The target was the IGFBP N-terminal domain of insulin-like growth factor-binding protein 2-A from zebrafish (Danio rerio). Its site combined the extended N-terminus, several loops, short stretches of strand and a leucine-bearing helix.

Target sequence: MVFRCPSCTAERQAACPMLTETCGEIVREPGCGCCPVCARQEGEQCGVYTPRCSSGLRCYPKPDSELPLELLVQGLGRCGRK

Starting design, a 66-residue minibinder: QFDASKVKNVKEVRFDEKKQELIFIDKNGKEIIADVKGLGEPSDILKDDRLIIALFESGAILIFKN

This is the structural model for those sequences.
Amino acid sequence: MVFRCPSCTAERQAACPMLTETCGEIVREPGCGCCPVCARQEGEQCGVYTPRCSSGLRCYPKPDSELPLELLVQGLGRCGRK
Amino acid sequence: QFDASKVKNVKEVRFDEKKQELIFIDKNGKEIIADVKGLGEPSDILKDDRLIIALFESGAILIFKN
Repeated sequence: MVFRCPSCTAERQAACPMLTETCGEIVREPGCGCCPVCARQEGEQCGVYTPRCSSGLRCYPKPDSELPLELLVQGLGRCGRK
Repeated sequence: QFDASKVKNVKEVRFDEKKQELIFIDKNGKEIIADVKGLGEPSDILKDDRLIIALFESGAILIFKN
């Protein structure tokens, strides 16, 4: 099986909303999108479909969960240090 | 072609950077190959008893039921 995203052409990039806030780190939006978004910072909520955590951080589910990755799919993680 | 139903009882997931492939290795040592050349490098590969999730620097997200 082959997995591909559509190309981020100049036209697609031009359609992106401007970032109106100051970010500690700019990352690419989740999915096959082309637009810049702010990375999540330490302690912020995160998951599979949210912007990724800043460099040096990882999105962790709640400790002792029976279904830890399902919580991440639901956006119920928190950014923490690796 | 990749058959997602074959992603079962996976004990390990590797990324082959040269081929740009995810390699799922089941409990018997069988390899199942997914071509991810168009998604760039993984930023994280997560696995528990029920899910395998590959996140990519491109923002791509692959979710497999384990």

All structures and outcomes described here were computed, and none was measured.

At the start, binder F2, A34, L39, L62 and F64 gathered around target F3, while binder L46, D48, L51 and I53 met target L69. Each trial edited the best design so far, called the reference, and was compared with it.

## Trial 1: D44E

Binder D44, in strand 4, formed a salt bridge with target R58. With D44E, the binder was predicted to hold the target about as firmly. Glutamate kept the bridge, suggesting that either acidic side chain could reach the arginine. The edit was not kept.

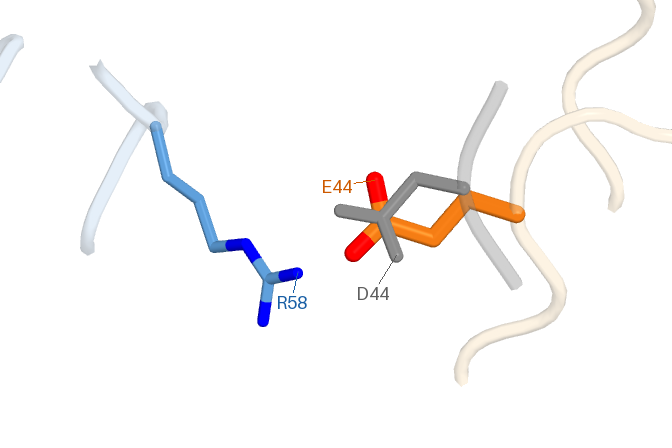
D44E beside target R58, with the old side chain gray, the new one orange and target residues blue. These views use one predicted model apiece and draw its polar contacts as dashes; only those that persist from model to model count as bonds in the text.

## Trial 2: D35M and L39M

Binder D35, in strand 3, made backbone hydrogen bonds with target M1 and F3 and touched V2; binder loop residue L39 rested against target F3 and R4. With D35M and L39M together, predicted binding stayed put. M35 lost the bond to target M1, while M39 additionally reached target C5. Gains and losses may have cancelled, and neither edit was kept.

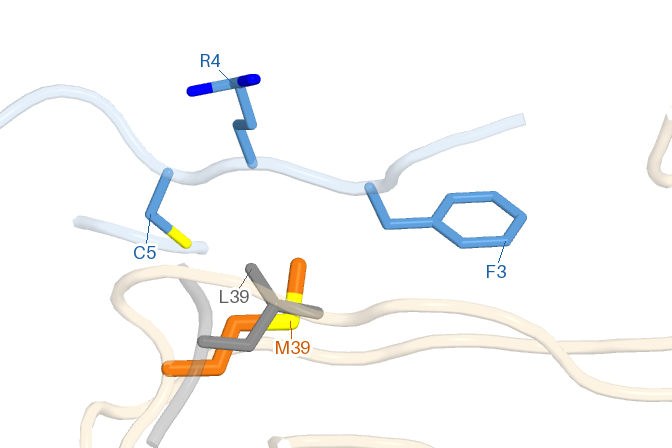
L39M with target F3, R4 and C5.

## Trial 3: E57Y

Binder loop residue E57 had no lasting contact with the target. When modelled, E57Y looked like a large upgrade. Y57 lay against target R52, and binder G38 and G59 gained backbone hydrogen bonds to target C5 and C32, respectively, although binder D35 lost its bond to target F3. An aromatic ring can stack on arginine's flat, charged end, which may explain the gain. This design became the reference.

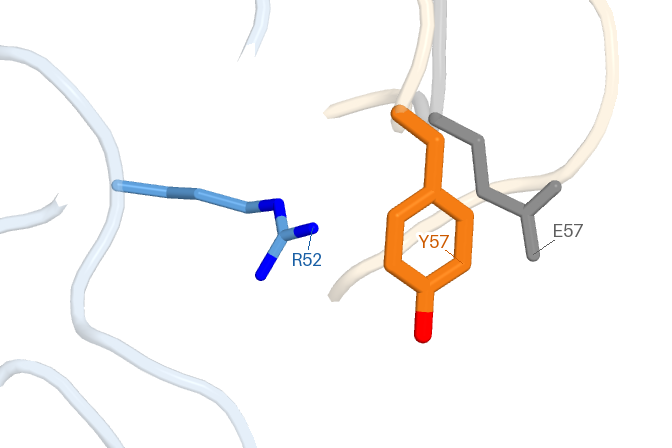
E57Y with target R52.

## Trial 4: D48W

Binder loop residue D48 touched target P68 and L69 and hydrogen-bonded to the L69 backbone. Once D48W was introduced, binding was expected to fall far below that of the reference. The binder could not be placed reliably, so its new contacts were unknown. Tryptophan was perhaps too bulky for the start of the target helix. The edit was dropped.

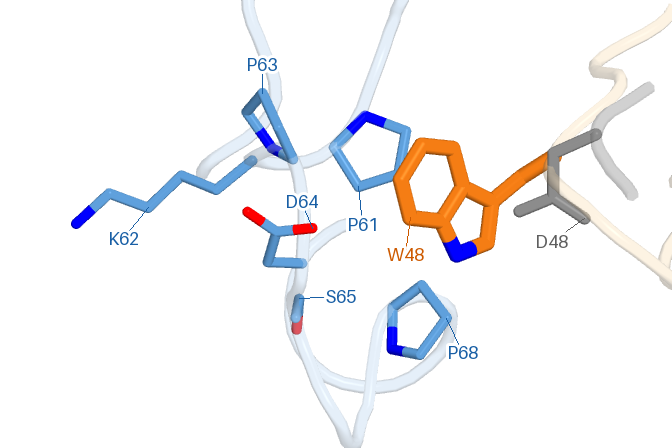
D48W, with the old binder overlaid on the new pose, and target P61, K62, P63, D64, S65 and P68.

## Trial 5: G59I

Binder G59, in strand 6, formed backbone hydrogen bonds with target G31 and C32. Applied to the reference, G59I was predicted to disfavor binding strongly. No dependable arrangement of the complex emerged. Glycine lets backbones approach closely, and a branched side chain probably obstructed that approach. G59 was retained.

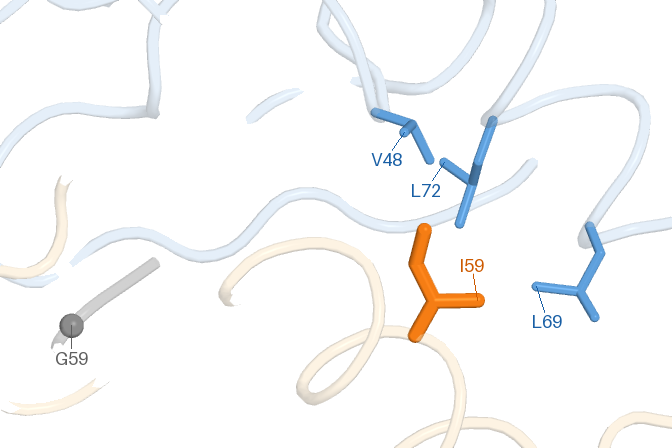
G59I, with the old binder overlaid on the new pose, and target V48, L69 and L72.

## Trial 6: D48Y

D48Y replaced the binder aspartate beside target P68 and L69 with tyrosine. Predicted affinity was greatly diminished versus the reference. The binder's position was too uncertain to assign contacts, but the ring may have crowded the helix despite its polar hydroxyl. The reference was unchanged.

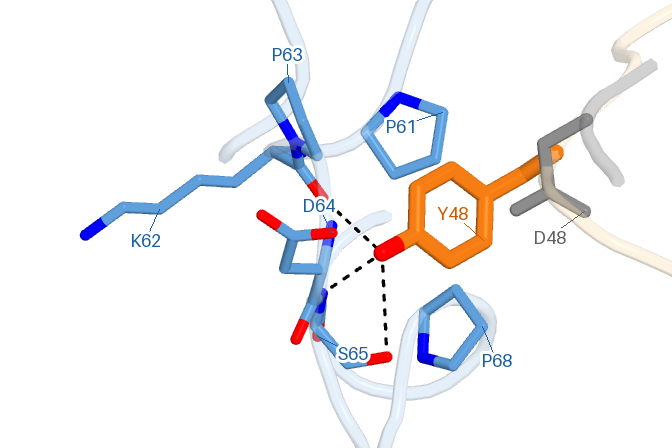
D48Y, with the old binder overlaid on the new pose, and target P61, K62, P63, D64, S65 and P68.

## Trial 7: L46Y and R50K

Binder L46, in strand 4, touched target L69, and binder loop residue R50 lay against target L67. With L46Y and R50K, the modelled binder held the target about as firmly as before.

Y46 spanned target R58, L69 and L72 and hydrogen-bonded to the backbone of target C59. However, K50 only grazed target L67, and binder D48 lost its contact with target P68 and its hydrogen bond to L69. These changes may have offset one another. The pair was not kept.

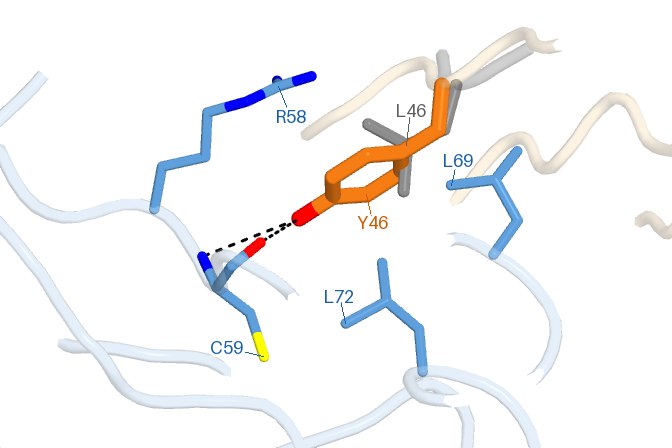
L46Y with target R58, C59, L69 and L72.

## Trial 8: G38E

Binder loop residue G38 shared a backbone hydrogen bond with target C5. For G38E, computed binding hardly moved. E38 leaned on target R4 instead, without a salt bridge, and binder G59 lost its bond to target C32. The exchange seemed to offer no net benefit, and glycine stayed.

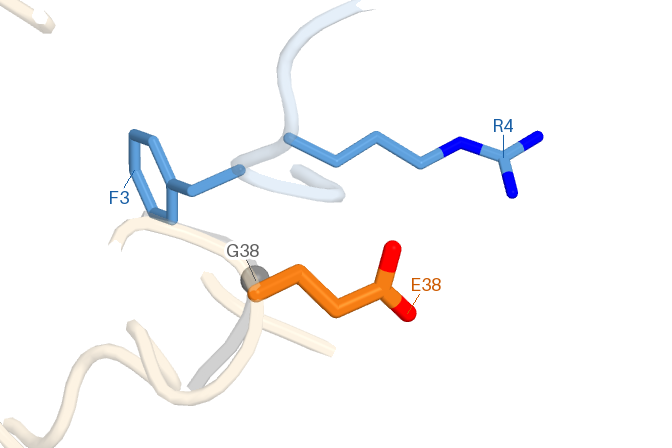
G38E with target F3 and R4.

## Trial 9: D48F

D48F put a nonpolar ring where binder D48 met target P68 and L69. On computation, it looked like a severe downgrade. Again the complex had no trustworthy geometry. All three aromatic replacements had fared alike, pointing to bulk, or possibly the lost charge, as the cause. D48 was retained.

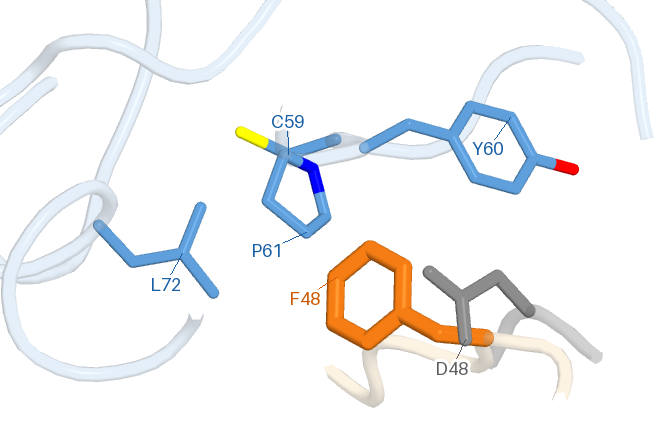
D48F, with the old binder overlaid on the new pose, and target C59, Y60, P61 and L72.

## Trial 10: D49S

Binder loop residue D49 made no consistent target contact. With D49S in place, binding was expected to stay level with the reference. Serine merely brushed target L67, suggesting that this position contributed little directly. The reference stood.

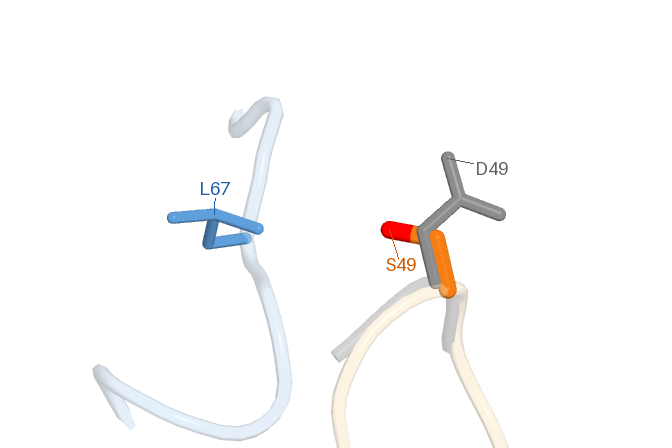
D49S with target L67.

## Trial 11: L46Y and D49S

This trial changed binder L46, which touched target L69, and binder D49, which had no steady partner. Applied together, L46Y and D49S slightly favored predicted binding.

Y46 again met target R58, L69 and L72 and bonded to the C59 backbone, while S49 found no lasting contact. Binder I45 gained a hydrogen bond from its backbone to target R58, and binder L55 reached target V48. Binder D48 lost the same contacts as in trial 7 and sat near the like charge of target E70.

Tyrosine's broad ring and hydroxyl plausibly suited this partly polar patch, but L46Y was never tried alone, so the gain may have needed both edits. Both were carried into the new reference.

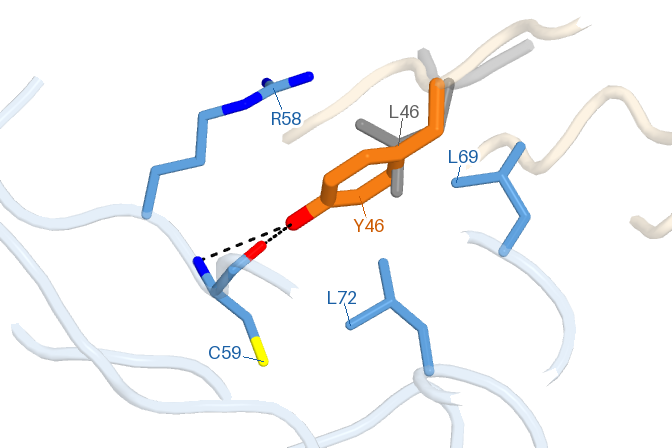
L46Y, made alongside D49S, with target R58, C59, L69 and L72.

## Trial 12: G38F

G38F replaced the binder loop glycine whose backbone bonded to target C5. Predicted affinity was retained at about the reference level. Like glutamate earlier, phenylalanine traded that bond for contact with target R4, suggesting room for a side chain but little reward. The edit was set aside.

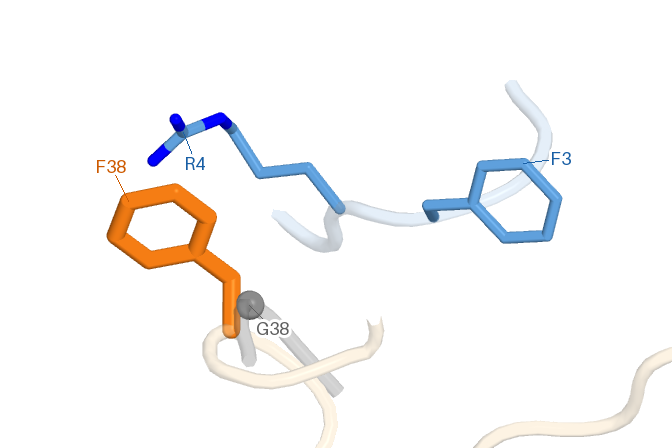
G38F with target F3 and R4.

## Trial 13: L62M

Binder L62, in strand 6, pressed against target F3. With L62M, the binder was predicted to hold the target about as firmly. Methionine preserved the contact, probably because it is also nonpolar and similar in size. Leucine stayed.

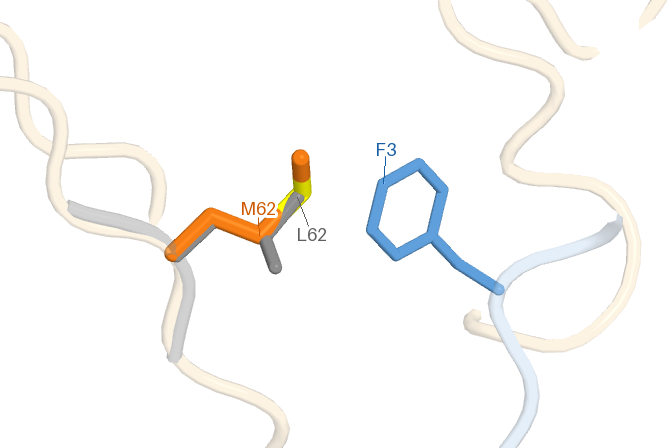
L62M with target F3.

## Trial 14: K47L

Binder K47, in strand 4, made only glancing contact with target L69. With K47L, predicted binding went up. Leucine touched L69 just as lightly, so the contacts did not explain the gain. The edit was kept.

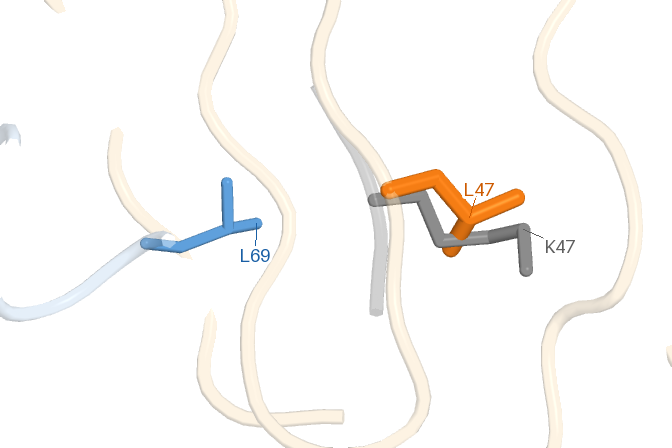
K47L with target L69.

## The final design

The best design carried L46Y, K47L, D49S and E57Y. It was predicted to bind far better than the starting design, with a confidently modelled interface.

Final sequence: QFDASKVKNVKEVRFDEKKQELIFIDKNGKEIIADVKGLGEPSDIYLDSRLIIALFYSGAILIFKN

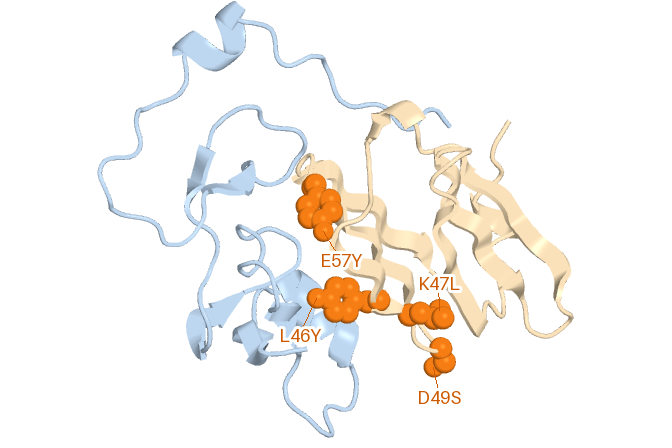
The final complex, with the target pale blue, the binder pale orange and side chains that differ from the start as orange spheres.

The predictions favored nonpolar surfaces around target F3 (binder F2, A34, L39, L62 and F64) and across target V48, Y49 and L69 (binder L51, I53, L55 and I61). Polar links completed the interface, including binder S58 to target R28 and an acidic residue at binder position 44, either aspartate or glutamate, to target R58.

The largest predicted gain came from tyrosine at binder position 57, against target R52. Leucine at 47 also helped, for unclear reasons, and tyrosine at 46 helped slightly when paired with serine at 49. Glutamate or phenylalanine at 38 and methionine at 62 were tolerated without benefit. Where the binder approached the target backbone at positions 48 and 59, the predictions favored keeping aspartate and glycine, and avoiding aromatic rings at 48 and a bulky branched residue such as isoleucine at 59.